# Editing a nanobody against a ferritin-like helix

A serine lay at the heart of the site, exposed on a helix among mostly small or nonpolar neighbours. It belonged to the target, a ferritin-like domain-containing protein from Nocardioidaceae, whose sequence here may cover only one domain. The binder was a nanobody.

Target sequence: MTPLQALQRTLAGEHAAVYVYGVLGGRVSLSREPELAGLLSTAYVVHRGRRDQLTAMVRAKGGDPVAAEVSYELPNAATTQAQLRSAALVTERRCSATYADMAGSTSRADRRWAVDALTDTAVRELGFGGRPDAYPGVAEL

Starting nanobody: QVQLVESGGGLVQAEGSLRLSCLVSGDISILQNVGWYRQAPGKQREFVARILGASKLYYADSVRGRFTISKDNSKKTLYLQMGSLQPEDTAVYYCRLEFFGDYWGQGTQVTVSS

Predicted starting complex, target first:
Amino acid sequence: MTPLQALQRTLAGEHAAVYVYGVLGGRVSLSREPELAGLLSTAYVVHRGRRDQLTAMVRAKGGDPVAAEVSYELPNAATTQAQLRSAALVTERRCSATYADMAGSTSRADRRWAVDALTDTAVRELGFGGRPDAYPGVAEL
Amino acid sequence: QVQLVESGGGLVQAEGSLRLSCLVSGDISILQNVGWYRQAPGKQREFVARILGASKLYYADSVRGRFTISKDNSKKTLYLQMGSLQPEDTAVYYCRLEFFGDYWGQGTQVTVSS
């Protein structure tokens, strides 16, 4: 995979993440789930920022940034607050895999970007799924 | 129905200090994704400092080491402690909140005299 191909694949992943978090944000209960709403809101801000950064990085390599699809399949039905949290965790895990692949296919500033994104998403995964009470016996990084 | 109101601006001499406050009212229990921006006369609005999520801090290079962003969730208030002020820091300062919407205050004037 060339560096440009890696950036484009990562950008496509951010488009999907932005879509998913937009849907989850519209369904979270601010009054009953303020912690989850905060986590989802922060993730939405982060993924929009990454989308914009990757768009600029693709253009800097002379590429034409890949467009978002009209819609994406959600990781689950996203009808309960627990499903919203689970969908966010799946989304972060998919992004983590994409950032790891990008780090392996790029160098210098692009690789540093991918490693930073990988580190940040690992922390976010803990927030969505790594609570000791919710996942007894699961190893945390 | 979220409102942001800045205060604490004013006239200060170079090398002086000011503390800006931004009171957040409305249906928000915890401050996340909050920050300060500024706009000098004839210039575009520029980033000053932000808190991403609950606690991750970012500063513009021009203010790093001189300004400190902080918040108090119990008072729903965002702060900017500004030290070693220079005439180049003269601007209207705005607070911003990103919580599925994009919310801005009306701004507070900071003027640094030489």
């Amino acid at each position: 995979m060339t560096p440009l191909q890696a950036l484009q694949r990562t950008l496509a992943g951010e488009h999907a993440a932005v879509y998913v978090y937009g849907v989850l944000g519209g369904r979270v209960s601010l009054s009953r789930e303020p912690e989850l709403a905060g986590l989802l809101s922060t993730a939405y801000v982060v993924h929009r920022g990454r989308r914009d950064q990757l768009t600029a990085m693709v253009r800097a390599k002379g590429g034409d940034p890949v467009a978002a699809e009209v819609s994406y399949e959600l990781p689950n039905a996203a009808t309960t607050q627990a499903q919203l949290r689970s969908a966010a965790l799946v989304t972060e895990r998919r992004c983590s895999a994409t950032y790891a692949d990008m780090a392996g296919s790029t160098s210098r500033a692009d690789r540093r970007w991918a490693v930073d994104a990988l580190t940040d998403t690992a922390v976010r995964e803990l927030g969505f799924g790594g609570r000791p009470d919710a996942y007894p016996g699961v190893a945390e990084l | 129905q979220v409102q942001l109101v800045e205060s604490g601006g004013g006239l200060v001499q170079a090398e002086g200090s000011l503390r800006l406050s931004c009171l957040v009212s409305g249906d928000i229990s915890i401050l996340q994704n909050v920050g300060w921006y500024r706009q000098a006369p004839g210039k575009q609005r520029e980033f000053v400092a932000r808190i991403l999520g609950a606690s991750k801090l970012y500063y513009a290079d021009s203010v790093r080491g001189r300004f400190t962003i902080s918040k108090d969730n119990s008072k729903k208030t965002l702060y900017l402690q500004m030290g070693s002020l220079q005439p180049e820091d003269t601007a209207v300062y705005y607070c911003r909140l990103e919580f599925f919407g994009d919310y801005w205050g009306q701004g507070t004037q900071v003027t640094v005299s030489s």

All structures and outcomes here were predicted by a model, and none was tested by experiment. Residues are numbered sequentially along each chain, not by an antibody scheme.

That serine was the target's S41. In the starting model, the binder's N33 in CDR1 hydrogen-bonded to it and to target T42, while binder Q32 rested on target G38 and also bonded to T42. From CDR2, L52 covered the target's T42 and V46. From CDR3, E98, F99 and F100 gathered around the target's S41. Each round made one edit to the working design, the best sequence up to that point.

## CDR2 and CDR1 along the helix and its adjoining loop

In round 1, the G53→S variant was predicted to engage the target far less strongly than the starting design did. The binder's G53 had only grazed target T42, and with serine the model could not place the nanobody reliably. So light a contact does not explain the loss. Glycine allows backbone angles that other residues resist, and CDR2 may have depended on that freedom.

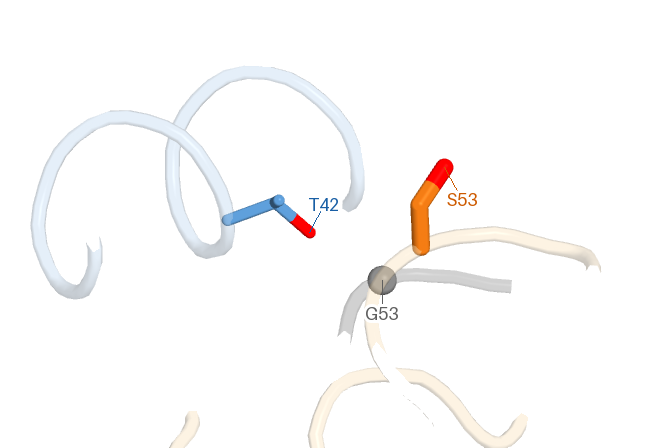
G53→S beside target T42, with the old side chain in gray, the new one in orange and the target's residues in blue. In every panel, a dashed line is a polar contact in that particular model; the discussion ignores those that don't recur across predictions.

In round 2, N33→L greatly weakened the modelled association relative to the working design, and no dependable pose emerged. Besides its hydrogen bonds, the binder's asparagine had lain against the target's T42 and V45. Leucine is similar in size but has no polar group, so it probably left the hydroxyls of target S41 and T42 without a partner.

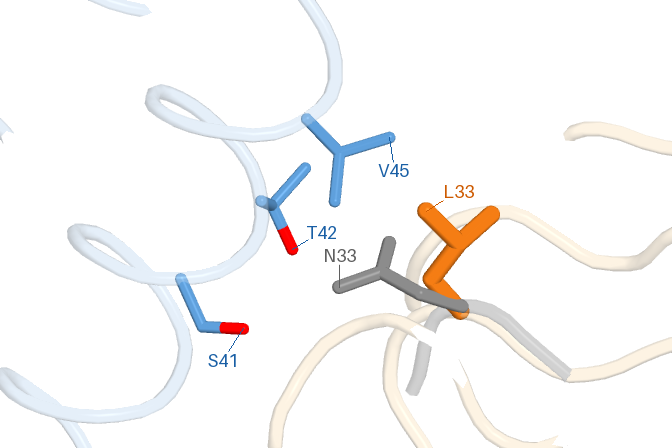
N33→L, laid onto the earlier design's pose, with target S41, T42 and V45.

Round 3's edit, S29→L, seemed not to matter for predicted binding, so serine stayed. The binder's serine had brushed the target's P34, and leucine brushed the target's L30 instead. Trading one glancing contact for another presumably buried little extra surface.

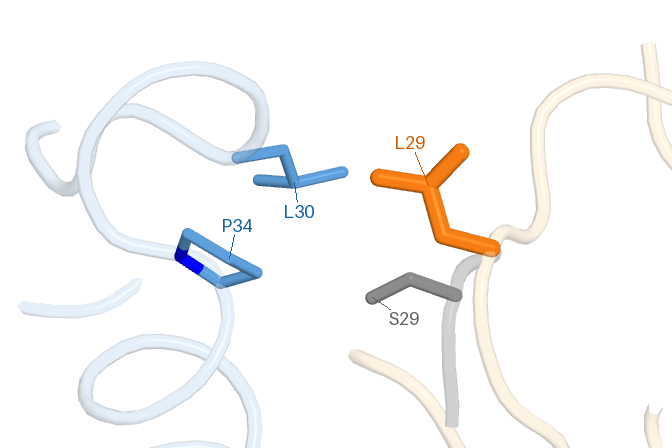
S29→L with target L30 and P34.

Round 4 tried D27→E, whose predicted binding was judged better, and it became the working design. The binder's aspartate had made no lasting contact with the target. Glutamate, one carbon longer, just reached target L30, and the binder's I30 settled against target P34. Since the charge was unchanged, the gain may have come from a small shift in how CDR1 sat.

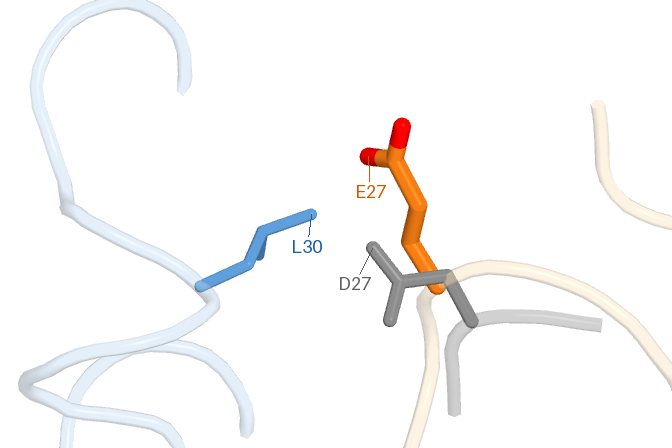
D27→E with target L30.

In round 5, the N33→V variant was expected to hold the target much more weakly than the working design did. As with leucine, the model found no convincing arrangement. Valine's side chain could not replace the hydrogen bonds to target S41 and T42, which suggested that nonpolar contact alone was not enough here.

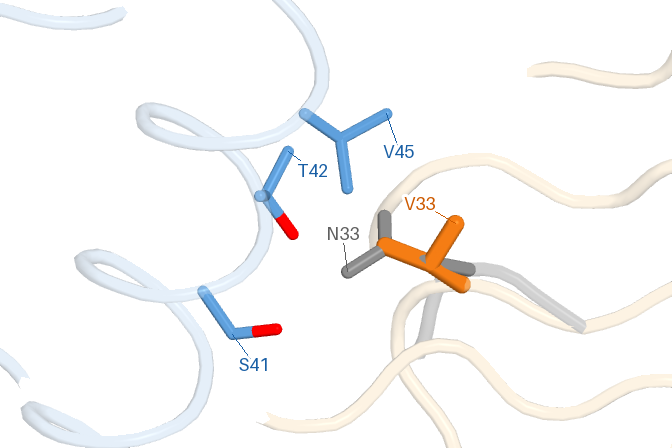
N33→V, laid onto the earlier design's pose, with target S41, T42 and V45.

## CDR3 around target S41

Round 6 introduced F99→Q, which sharply weakened the predicted association and left the pose uncertain. The binder's phenylalanine had spread across the target's L30, A37 and S41. A flexible, polar glutamine was probably a poor substitute for a flat ring on this largely nonpolar patch.

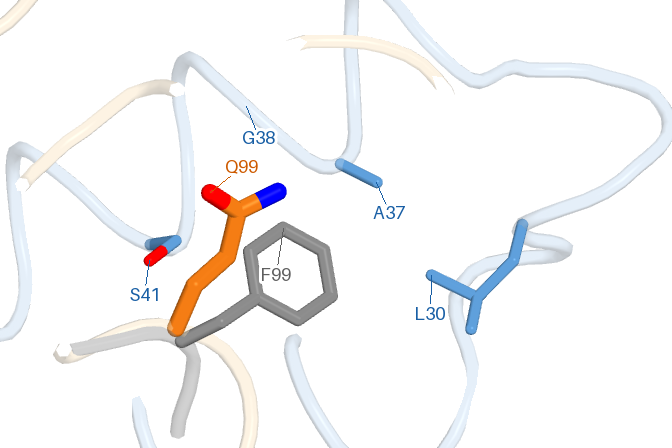
F99→Q, laid onto the earlier design's pose, with target L30, A37, G38 and S41.

Round 7's edit, F99→Y, appeared to help predicted binding and was carried forward. Tyrosine stayed against the target's A37 and S41, while the binder's I28 took over the contact with target L30. Binder I30 left target P34, and the backbone of binder E98 lost a hydrogen bond to target S41. The new hydroxyl had no evident partner, so the contacts did not fully explain the gain. Keeping the ring while CDR1 resettled may have contributed.

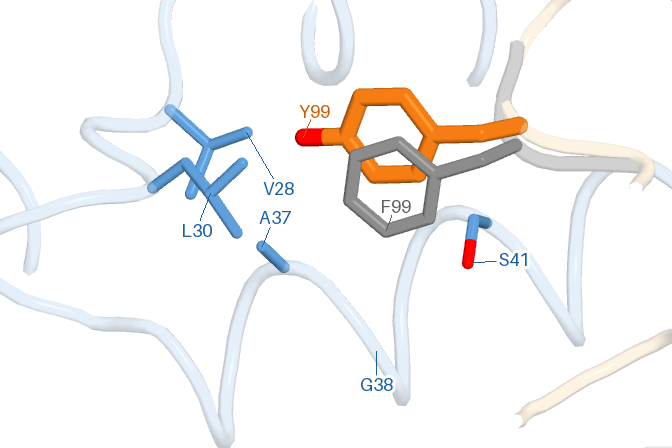
F99→Y with target V28, L30, A37, G38 and S41.

Round 8 compared F100→W with the working design, and its modelled binding came out far worse. The binder's F100 had nestled among the target's G25, L40, S41 and Y44. Tryptophan kept those contacts and added a hydrogen bond to the backbone of target A37. However, binder I28 lost target L30, and binder L52 lost target T42. The larger ring may have propped the nanobody away from the surface, at a cost the new bond could not repay.

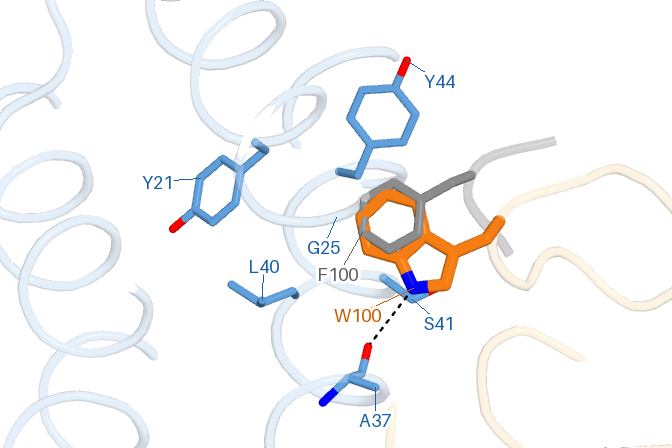
F100→W with target Y21, G25, A37, L40, S41 and Y44.

In round 9, the E98→D variant was predicted to engage the target more strongly, and it replaced the working design. The binder's glutamate had leaned on target V45. Aspartate kept that contact and also formed a salt bridge with target R48. Both residues are negatively charged, so the likely advantage was placement, with the shorter side chain holding its carboxylate where the arginine could meet it.

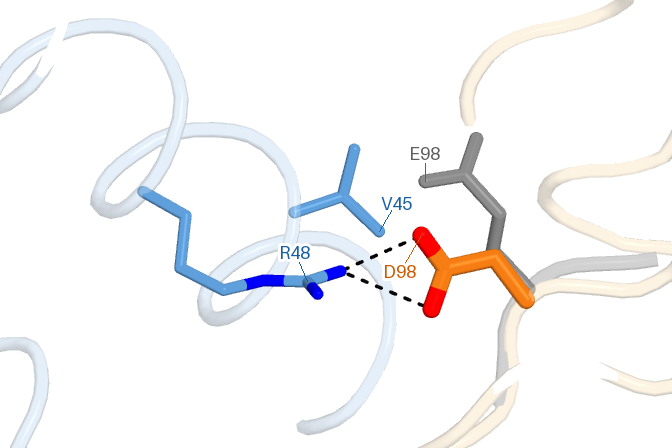
E98→D with target V45 and R48.

In round 10, Y99→G weakened the computed association relative to the working design, which now carried E27, D98 and Y99. In that design the binder's tyrosine covered target L30 as well as A37 and S41. Glycine only skimmed the target's S41, Y44, V45 and R48, and binder N33 lost its hydrogen bond to target S41. The ring apparently both covered its own patch and helped steady the neighbouring contacts.

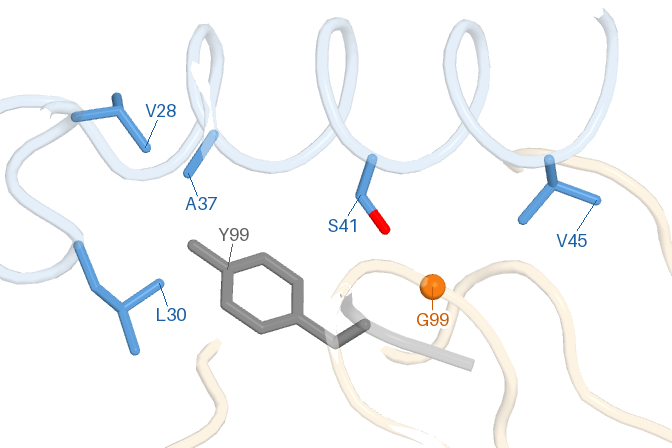
Y99→G with target V28, L30, A37, S41 and V45.

Round 11 returned to F100→W, now alongside D98, and it seemed to hurt predicted binding severely. Tryptophan again met the target's G25, L40, S41 and Y44. Binder L52 again lost target T42, and this time binder Y99 came away from target A37. Seeing contacts lost elsewhere in both backgrounds supported the idea that tryptophan was too bulky for the hollow.

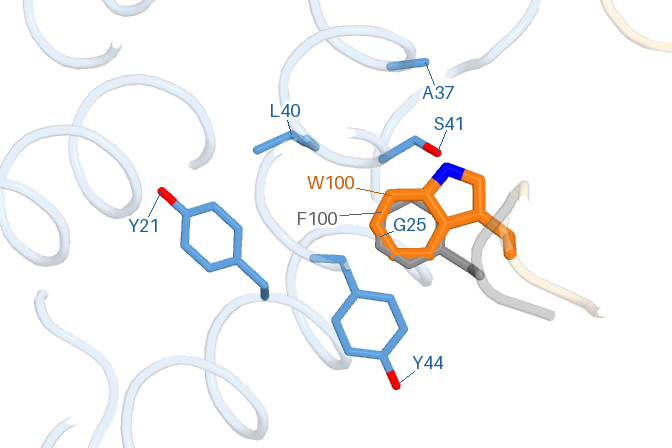
F100→W in the D98 background, with target Y21, G25, A37, L40, S41 and Y44.

Round 12 tried F100→I, whose predicted binding was judged far worse, with no trustworthy pose. Isoleucine is hydrophobic, but it is smaller than phenylalanine and branches near the backbone. It probably could not fill the space between the target's G25, L40 and Y44 as a flat ring did. Together with the tryptophan results, this pointed to a requirement for a particular size and shape.

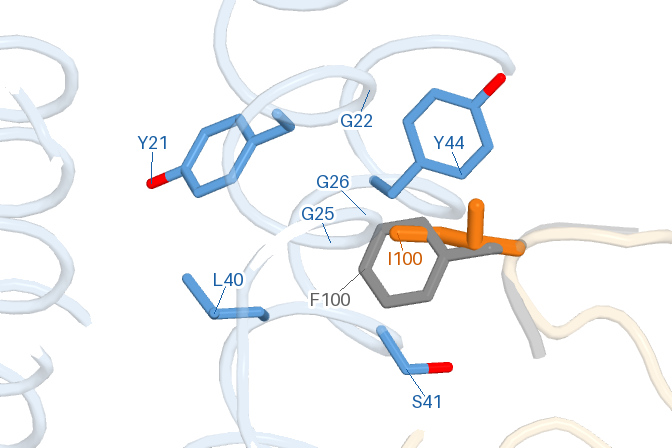
F100→I with target Y21, G25, L40, S41 and Y44.

## CDR1 and CDR2 around target T42

In round 13, the N33→Q variant was modelled as binding far less strongly than the working design. Glutamine kept the hydrogen bond to target T42 and the contacts with T42 and V45, but missed target S41. A new salt bridge between binder K56 and target D120 did not make up the difference. Read with the leucine and valine results, this suggested that the position needed an amide at just the length to reach both hydroxyls.

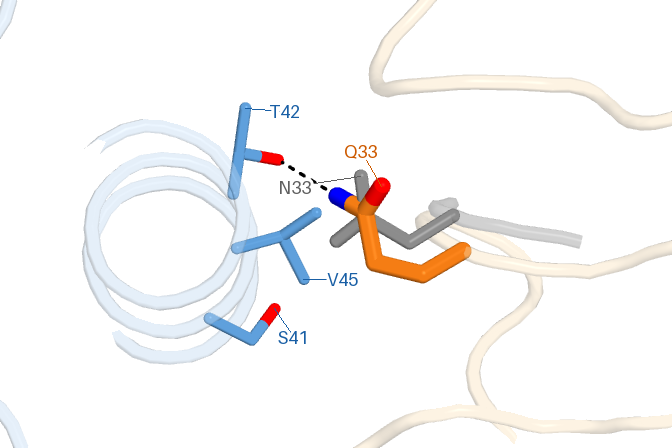
N33→Q with target S41, T42 and V45.

In round 14, G53→T greatly weakened the predicted association. Threonine grazed target T42 just as glycine had, and the backbone of binder D98 even gained a hydrogen bond to target S41, so the contacts did not account for the drop. With serine and threonine both faring badly, a need for glycine's flexibility or small size in CDR2 remained the plausible reading.

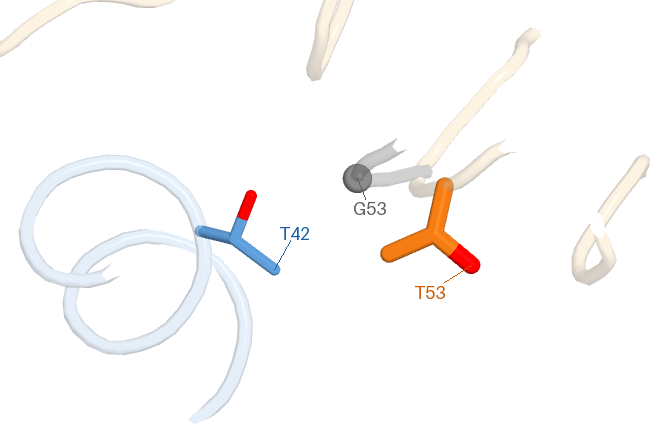
G53→T with target T42.

Round 15's edit, Q32→T, looked harmful to modelled binding. The binder's glutamine had lain over target G38, whereas the shorter threonine made only faint contact with G38, S41 and T42. Binder L52 also lost target V46, although binder N33 gained a hydrogen bond to the backbone of target S41 and binder K56 paired with target D120. A glycine leaves a shallow dip on a helix, and the longer side chain probably covered it better.

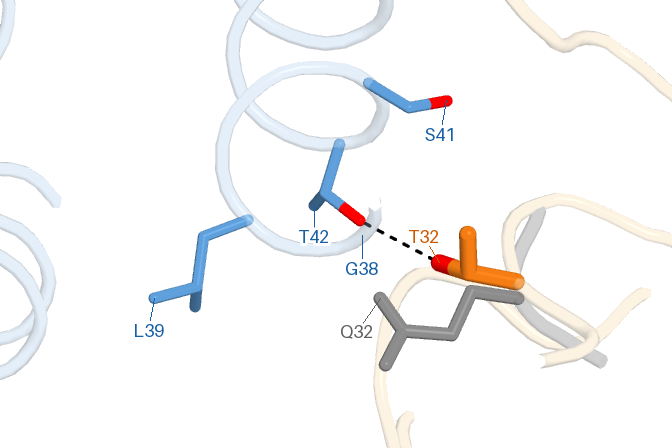
Q32→T with target G38, L39, S41 and T42.

Round 16 set L52→Y against the working design, and its predicted binding proved far worse. By then the binder's leucine spanned the target's T42, V45 and V46. Tyrosine kept only V46, and binder N33 lost its hydrogen bond to target S41. The long, rigid ring likely fitted these branched side chains poorly and disturbed the centre of the interface.

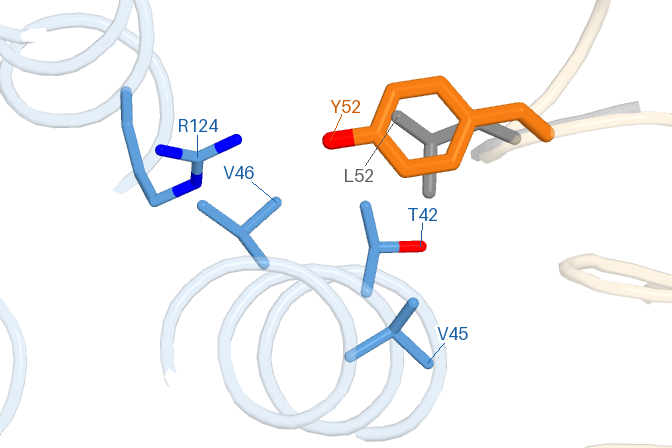
L52→Y with target T42, V45, V46 and R124.

## The patch at target L30

In round 17, the Y99→H variant was predicted to engage the target less strongly than the working design did. Histidine stayed on the target's A37 and S41 and hydrogen-bonded to S41, but no longer reached target L30. Elsewhere, binder E27 met target L30, binder I30 met target E35, and the backbone of binder D98 bonded to target S41. These additions evidently fell short, perhaps because a smaller, more polar ring covered the nonpolar patch less well.

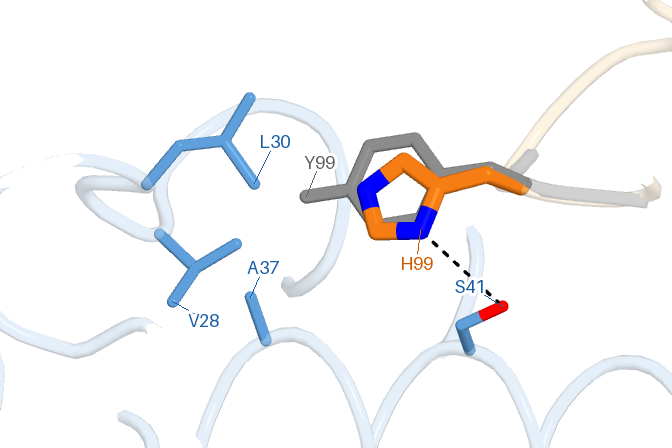
Y99→H with target V28, L30, A37 and S41.

In round 18, I28→L left the modelled association essentially unchanged, and isoleucine was kept. Either binder residue rested against the target's L30. The two are equal in size and similarly hydrophobic, and this contact at the rim seemed indifferent to where the side chain branched.

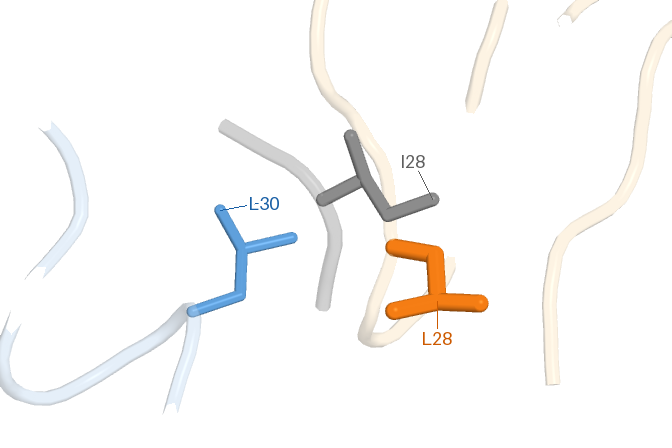
I28→L with target L30.

## The whole interface

The best design overall carried D27→E, E98→D and F99→Y. It was predicted to bind far better than the starting nanobody, and its interface was modelled with confidence.

Final nanobody: QVQLVESGGGLVQAEGSLRLSCLVSGEISILQNVGWYRQAPGKQREFVARILGASKLYYADSVRGRFTISKDNSKKTLYLQMGSLQPEDTAVYYCRLDYFGDYWGQGTQVTVSS

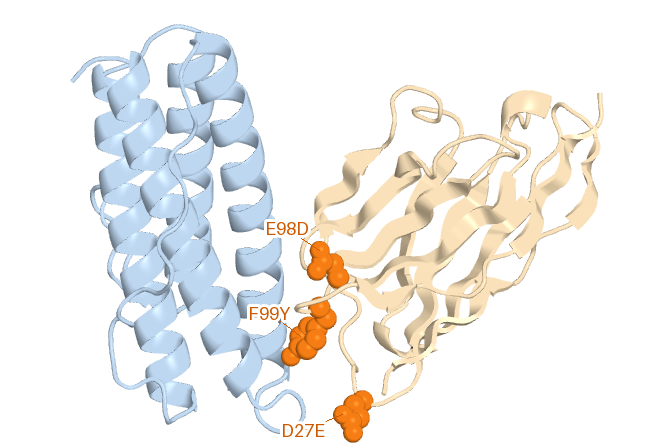
The whole final complex, with the target in pale blue, the binder in pale orange and the side chains that differ from the start as orange spheres.

At the centre, the predictions favored asparagine at binder position 33, bonding to the target's S41 and T42, and phenylalanine at 100, fitted among the target's G25, L40, S41 and Y44. Binder position 99 did best with a six-membered aromatic ring over target L30, A37 and S41, tyrosine ahead of phenylalanine. At binder position 98, the short acid aspartate was preferred, paired with target R48.

Around that core, the models favored the binder's L52 across target T42, V45 and V46, its Q32 over target G38, and glycine at position 53. At the rim, binder I28 and I30 rested on target L30 and P34 respectively, and glutamate was preferred to aspartate at binder position 27. Binder positions 28 and 29 tolerated leucine without gaining from it.

The predictions argued against resizing the binder's F100, lengthening N33 or making it nonpolar, shortening Q32, putting a ring at 52, adding a side chain at 53, or using a smaller, more polar residue or glycine at 99. A new hydrogen bond or salt bridge was no guarantee of a predicted gain. What the models favored on this target were conservative edits that preserved the close fit around its S41.